Fitting a nanobody to a Sinorhizobium BON domain

The surface this nanobody covers is one face of a helix, a short loop and the neighbouring strands of a BON domain-containing protein from Sinorhizobium. All structures and binding effects described here come from computation rather than experiment.

The target: MSDTSNIFHVFPKKTKKRSEEPDIETAVTQALSSTGALDASYVFVTADGAEVTLAGWVHTRREIATAIDIACSVSGVRAVRNELSLD

The starting nanobody: QVQLVESGGGLVQPGGSLRLSCAASGFTFSDYGVGWFRQDPGKEREFVAALSAGLDITAYADSVKGRFTISRDNAKNTLYLQMNNPKPEDTAVYYCARTDEDWIAISDDFYDYWGQGTQVTVSS

Predicted starting complex, target first:
């Protein structure tokens, strides 16, 4: 069986496509703010295409896991970097 | 030489359990994000679970939440996937993989090293 899977993974280029909907940064920010499962008051979201960084502070390790899980669930997100600290 | 070797696959009945292992060598295991993916023949690889470097922050595909648990043992350089209450749709070849940075990544193109895979078959 020939293996052609590697061709598409050699150049992991992320192209952000603009749409009439909110961008990924806004969508993740809104998802975090609306959850009720964490205090997102001090969470800062940045996005570079499909790559999202969460920075700032939350209260517990469980809140870090919750924030990452929510960010990963937003449409268009492909990777998340955790830069959250505990306060 | 970076190597990832999966083991622990096999036949399991629905409602049972199975633990997959991924032995890692050739790199500092705690410095990298790691994850599990799975693939049926003829389909794209599907994200299962990811674990961050250092802090053990996890993410899971919706289809496995509450049933599968990713974990690691840094002393043994081993990544685990505990598969509880498996379903027939969980049948696949399971791969462990490592990112090139500290990502919690749900897309396979963020992973630069892959194991050879271990077959899991959920009967019925």
């Amino acid at each position: 069986m020939s293996d052609t899977s590697n061709i598409f993974h050699v150049f992991p280029k992320k192209t952000k496509k603009r749409s009439e909907e909110p961008d990924i940064e806004t969508a993740v920010t809104q998802a975090l703010s609306s959850t009720g499962a964490l205090d997102a008051s001090y969470v800062f979201v940045t996005a570079d295409g499909a790559e999202v960084t969460l920075a700032g502070w939350v209260h517990t390790r469980r809140e870090i896991a919750t924030a990452i899980d929510i960010a990963c669930s937003v449409s268009g997100v492909r990777a998340v970097r955790n830069e959250l600290s505990l306060d | 030489q970076v190597q990832l070797v999966e083991s622990g696959g096999g036949l399991v009945q629905p409602g049972g359990s199975l633990r997959l292992s991924c032995a890692a060598s050739g790199f500092t295991f705690s410095d990298y994000g790691v994850g599990w993916f799975r693939q049926d023949p003829g389909k794209e690889r599907e994200f299962v679970a990811a674990l961050s470097a250092g802090l053990d922050i996890t993410a899971y595909a919706d289809s496995v939440k509450g049933r599968f648990t990713i974990s690691r043992d840094n002393a043994k350089n081993t990544l685990y996937l505990q598969m509880n209450n498996p379903k027939p749709e969980d049948t696949a070849v399971y791969y462990c993989a490592r990112t090139d940075e500290d990502w919690i990544a749900i897309s396979d193109d963020f992973y630069d090293y892959w194991g050879q895979g271990t077959q899991v078959t959920v009967s019925s």

Numbering runs sequentially along each chain, not by an antibody scheme. Each round makes swaps in the parent, the best nanobody so far, within its binding loops CDR2 (here, positions in the fifties) and CDR3 (those above 100).

Round 1. What do Ile104Trp, Ala105Leu and Ser107Glu do together? In CDR3, Ile104 touches target Ile68 and shares a backbone hydrogen bond with target Val80, Ala105 meets target Ala79, and Ser107 hydrogen-bonds to target Arg78.

Result: The predicted effect is strongly negative, with no reliable pose. The larger side chains may crowd the loop off the target's strand.

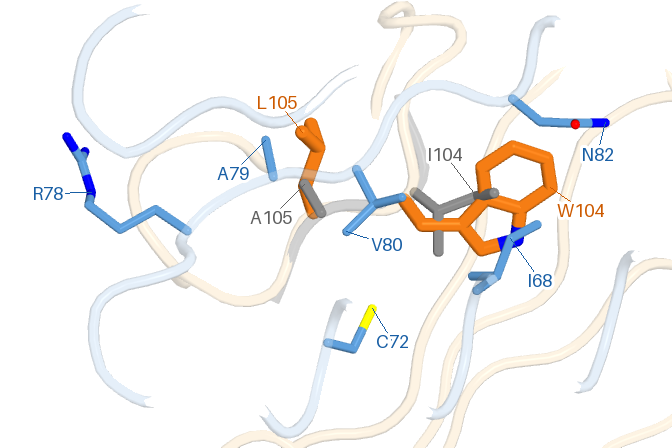
Ile104Trp and Ala105Leu near target Ile68, Ala79 and Val80, with old side chains gray, new ones orange and target residues blue. Here and below, any dashes link polar atoms that lie close in one sampled model; a bond that most other predictions lack is treated as absent in the text.

Round 2. How does Ile104Tyr fare alone? It puts an aromatic ring where isoleucine rests against target Ile68.

Result: The modelled interaction gets weaker. Tyrosine touches target Ile68 and Val80 and keeps the backbone bond, but binder Ile57 loses contact with Ile68, perhaps displaced by the ring.

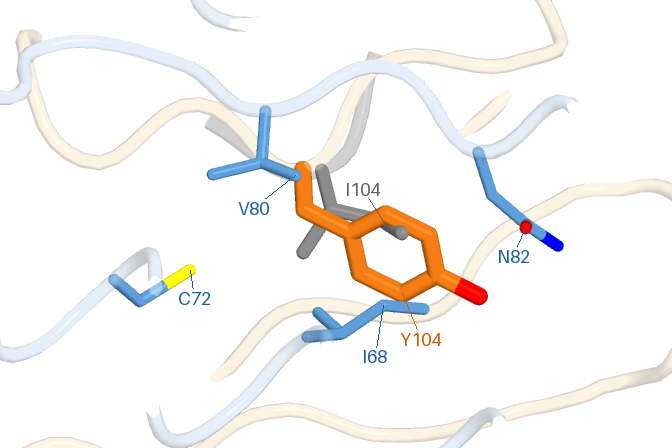
Ile104Tyr beside target Ile68, Cys72 and Val80.

Round 3. What about Leu55Asn, Asp102Glu and Ser107Asp? Leu55 grazes target Arg61 and Asn82, Asp102 brushes target Arg81, and Ser107 bonds to target Arg78.

Result: The modelled interface deteriorates sharply. With no dependable pose, the contacts cannot explain why.

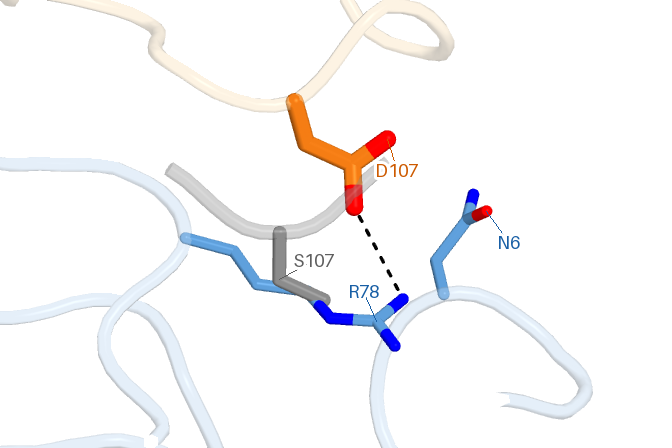
Ser107Asp with target Asn6 and Arg78.

Round 4. Does Ile106Leu, which only moves a side-chain branch, matter? Ile106 lies against target Cys72 and Arg78, pairing with the arginine's backbone.

Result: The swap is predicted to strengthen binding and enters the parent. Leucine keeps those contacts and adds target Val77, so its shape probably suits this nonpolar patch between helix and loop.

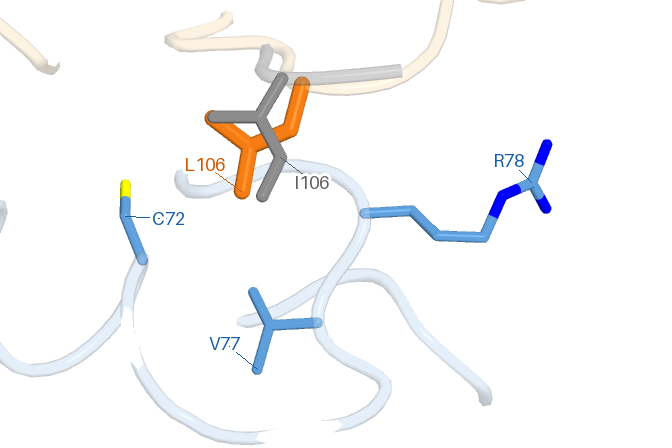
Ile106Leu among target Cys72, Val77 and Arg78.

Round 5. What follows from Ile104Leu with Asp109Gln? Ile104 contacts target Ile68 and Val80, while Asp109 forms a salt bridge, a pairing of opposite charges, with target Arg78.

Result: The modelled interaction gets much weaker, and the binder's placement is uncertain. Lost charge, altered shape or both could be responsible.

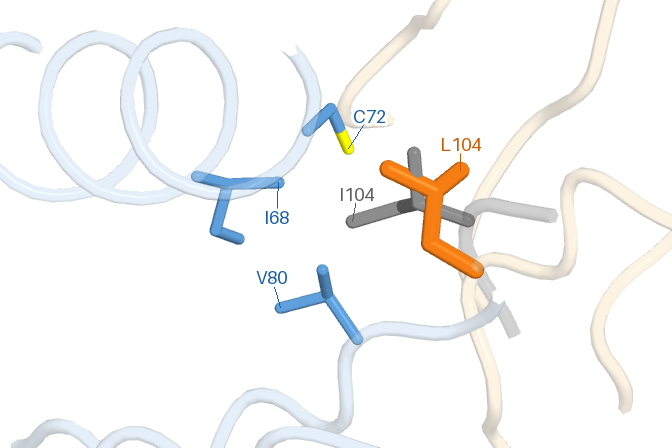
Ile104Leu near target Ile68, Cys72 and Val80.

Round 6. What does Trp103Tyr change? The tryptophan spreads across target strand residues Glu51, Ala79, Val80 and Arg81.

Result: The predicted effect is neutral, so the parent stays. Tyrosine touches target Glu51 and Arg81 and hydrogen-bonds to the glutamate. Binder Asp102 gains a backbone bond with target Asn82, while binder Ala59 leaves target Cys72. Polar gains may offset lost packing.

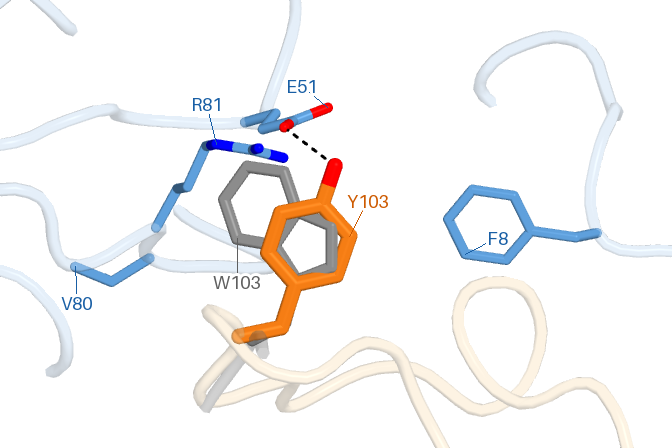
Trp103Tyr near target Glu51 and Arg81, with the old binder laid onto the new pose.

Round 7. And if Ile57Phe accompanies Trp103Tyr? In CDR2, Ile57 meets target helix residues Ile64 and Ile68, while Trp103 covers the strands.

Result: Predicted binding is about unchanged, and neither swap is kept. Phenylalanine additionally reaches target Arg61 and Ala65, and tyrosine hydrogen-bonds to target Glu51 and Arg81. The contacts do not explain the lack of benefit.

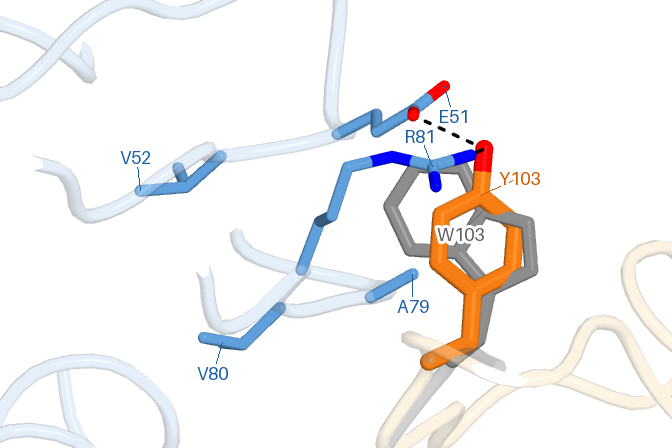
Trp103Tyr with target Glu51, Ala79 and Arg81.

Round 8. How do Asp102Asn, Ile104Val and Leu106Asp combine? Asp102 skims target Arg81, Ile104 meets target Ile68 and Val80, and Leu106 sits against target Cys72, Val77 and Arg78.

Result: The trio is predicted to weaken binding greatly, leaving no trustworthy pose. Putting a charge on leucine's nonpolar patch is a plausible cause, though not tested alone.

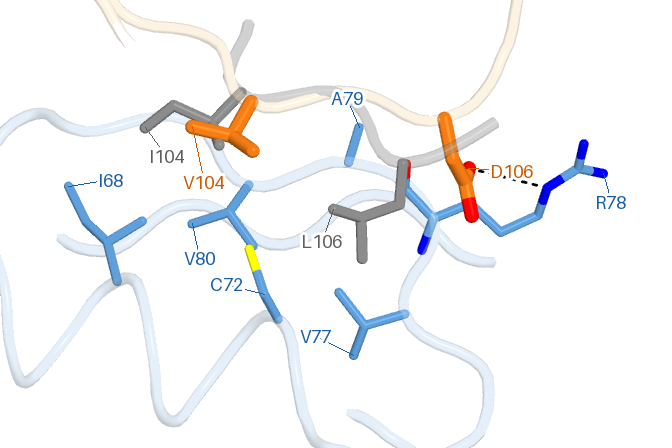
Ile104Val and Leu106Asp near target Ile68, Cys72 and Val77.

Round 9. What happens with Leu55Arg, Leu106Ile and Asp109Gly? Leu55's backbone bonds to target Arg61, Leu106 covers the patch around target Val77, and Asp109 pairs with target Arg78.

Result: The predicted effect is heavily negative, and no clear pose emerges. Besides undoing round 4, the swaps remove an acid and bring positive charge near target Arg61, any of which may contribute.

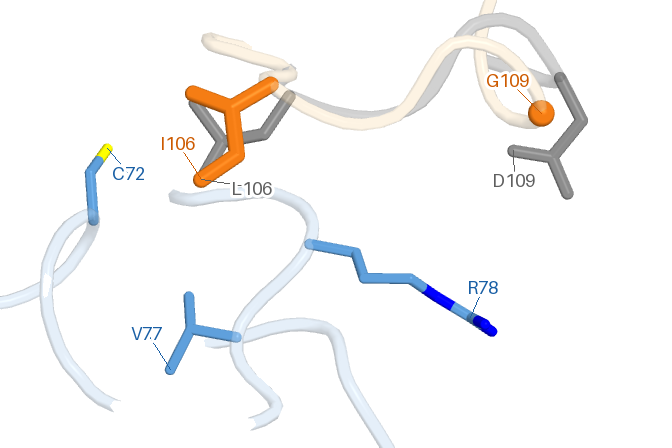
Leu106Ile and Asp109Gly with target Cys72, Val77 and Arg78.

Round 10. How does Ile104Phe compare? A purely nonpolar ring replaces the isoleucine on target Ile68.

Result: The modelled interface deteriorates. Phenylalanine keeps isoleucine's contacts and adds target Cys72, and binder Ile57 gains target Ala65, so the contacts offer no explanation. Taken with round 2, this suggests that rings fit awkwardly here.

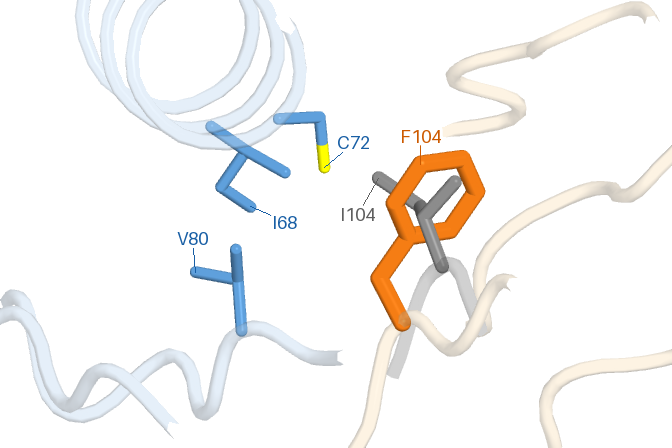
Ile104Phe near target Ile68, Cys72 and Val80, with the old binder laid onto the new pose.

Round 11. What comes of Ile57Met, Ala59Ser and Ile104Met? All face the target's helix: Ile57 on its Ile64 and Ile68, Ala59 on its Cys72, and Ile104 on its Ile68.

Result: The modelled interaction gets far weaker, without a credible pose. Flexible methionines and a polar serine may together loosen the packing.

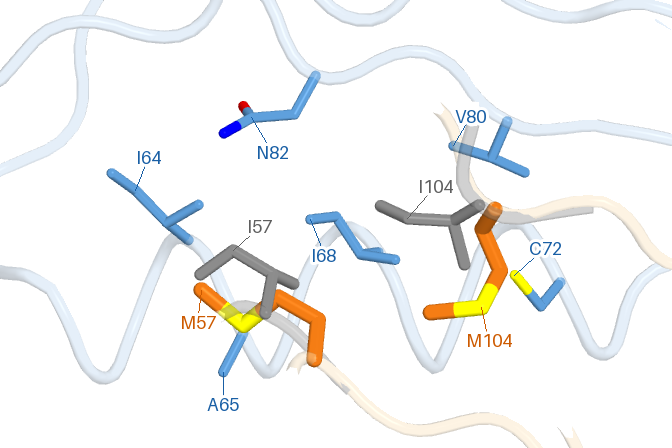
Ile104Met and Ile57Met beside target Ile64, Ile68 and Cys72.

Round 12. What if Trp103Tyr comes with Asp109Glu? Trp103 lies over the target's strands, and Asp109 bridges to target Arg78.

Result: The modelled interface improves, and both swaps carry forward. Tyr103 hydrogen-bonds to target Glu51 and Arg81, and Glu109 keeps the bridge. Among other shifts, binder Asp102 pairs with target Arg81, while binder Lys65 loses target Asp69. Since tyrosine alone is neutral, the longer acid probably helps, by itself or in combination.

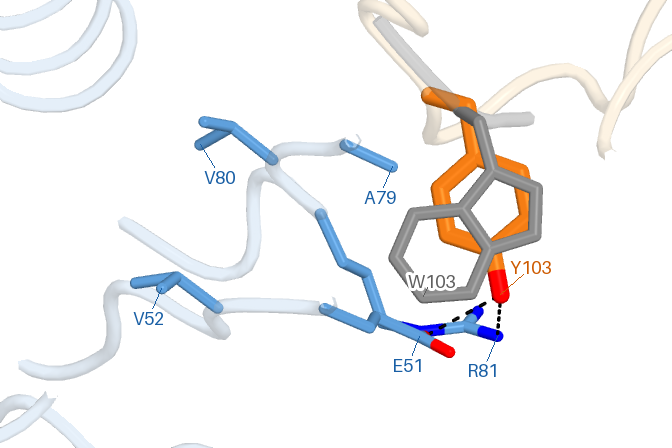
Trp103Tyr against target Glu51, Val80 and Arg81.

Round 13. Where do Asp56Gly, Ile57Phe and Phe110Leu lead? Asp56 has no lasting contact, Ile57 now touches target Ala65 and Ile68, and Phe110 meets target Glu51, Arg78 and Ala79.

Result: The predicted effect is positive, giving a new parent. Phe57 adds target Arg61 and Ile64, Gly56 grazes that arginine, and Leu110 retains only target Arg78. Binder Lys65 regains target Asp69, and binder Glu101 replaces Asp102 in bridging to target Arg81. Wider helix coverage may help, but no swap is isolated.

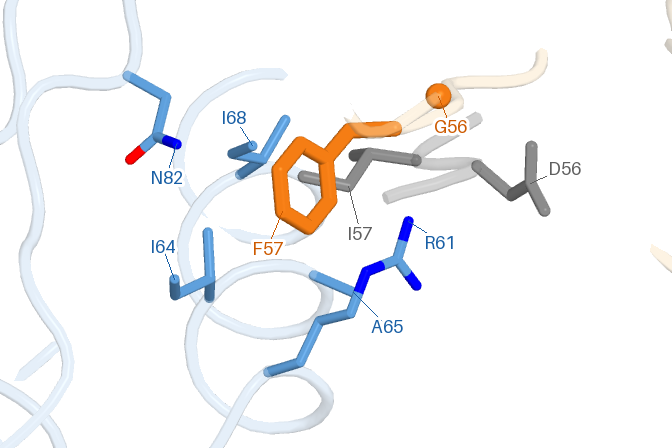
Ile57Phe and Asp56Gly near target Arg61, Ile64, Ala65 and Ile68.

Round 14. What do Leu55Glu, Ser107Asp and Asp112Asn bring? Leu55's backbone bonds to target Arg61, Ser107 leans on target Arg78, and Asp112 has no steady target partner.

Result: The modelled interaction gets stronger, and all three join the parent. Glu55 forms a salt bridge with target Arg61, Asp107 with target Arg78, and binder Asp102 again with target Arg81, while Asn112 stays unengaged. Better charge matching is the likely reason.

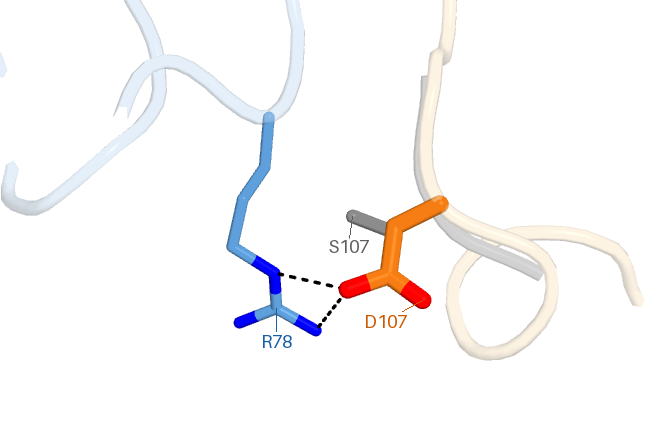
Ser107Asp beside target Arg78.

Round 15. What does Asp107Asn do? It trades the acid that touches and bridges to target Arg78 for a similarly sized neutral amide.

Result: Predicted binding holds about level, and the parent keeps aspartate. Asparagine still touches the arginine without the salt bridge, suggesting this charge is dispensable, perhaps because binder Glu109 already supplies one.

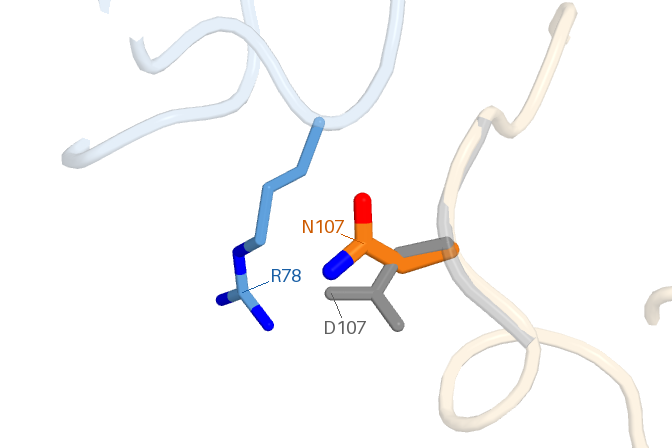
Asp107Asn beside target Arg78.

Round 16. What does Glu55Gly do? It removes the side chain that pairs with target Arg61.

Result: This swap is predicted to weaken binding severely and is dropped. Glycine makes no steady contact, and binder Asp102 loses its bridge to target Arg81. The Arg61 pairing probably matters, although glycine may also loosen the loop.

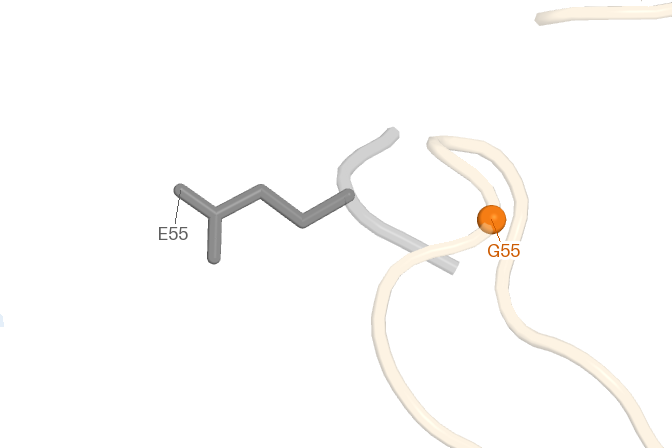
Glu55Gly, with the old binder laid onto the new pose.

The best design comes from round 14. It has a confidently modelled interface, is predicted to bind far better than the start, and carries Leu55Glu, Asp56Gly, Ile57Phe, Trp103Tyr, Ile106Leu, Ser107Asp, Asp109Glu, Phe110Leu and Asp112Asn.

Its sequence: QVQLVESGGGLVQPGGSLRLSCAASGFTFSDYGVGWFRQDPGKEREFVAALSAGEGFTAYADSVKGRFTISRDNAKNTLYLQMNNPKPEDTAVYYCARTDEDYIALDDELYNYWGQGTQVTVSS

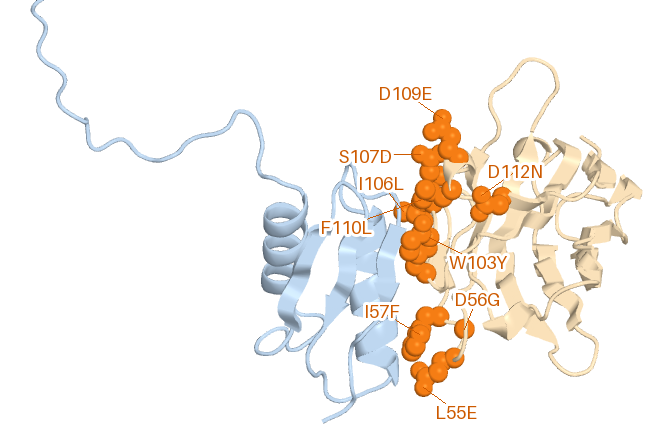
The final complex, with the target pale blue, the binder pale orange and changed side chains as orange spheres.

For this target, the predictions favor nonpolar packing surrounded by acids. At the centre, binder Ile104 and Leu106 pair with the backbone of target Val80 and Arg78. Leucine is preferred at 106, and no design that replaces Ile104 matches its parent. Binder Phe57 and Ala59 cover the helix, with isoleucine also workable at 57, while either tyrosine or tryptophan at 103 covers the strands.

Around that core, the predictions favor binder Glu55 for target Arg61, binder Glu101 and Asp102 for target Arg81, and an acid at binder position 109 for target Arg78, with aspartate or asparagine at 107. Framework Lys65 complements target Asp69. The clearest things to avoid are rings at 104 and glycine at 55. On the less direct evidence of combined swaps, the predictions also disfavor a charge at 106, arginine at 55 and losing the acid at 109.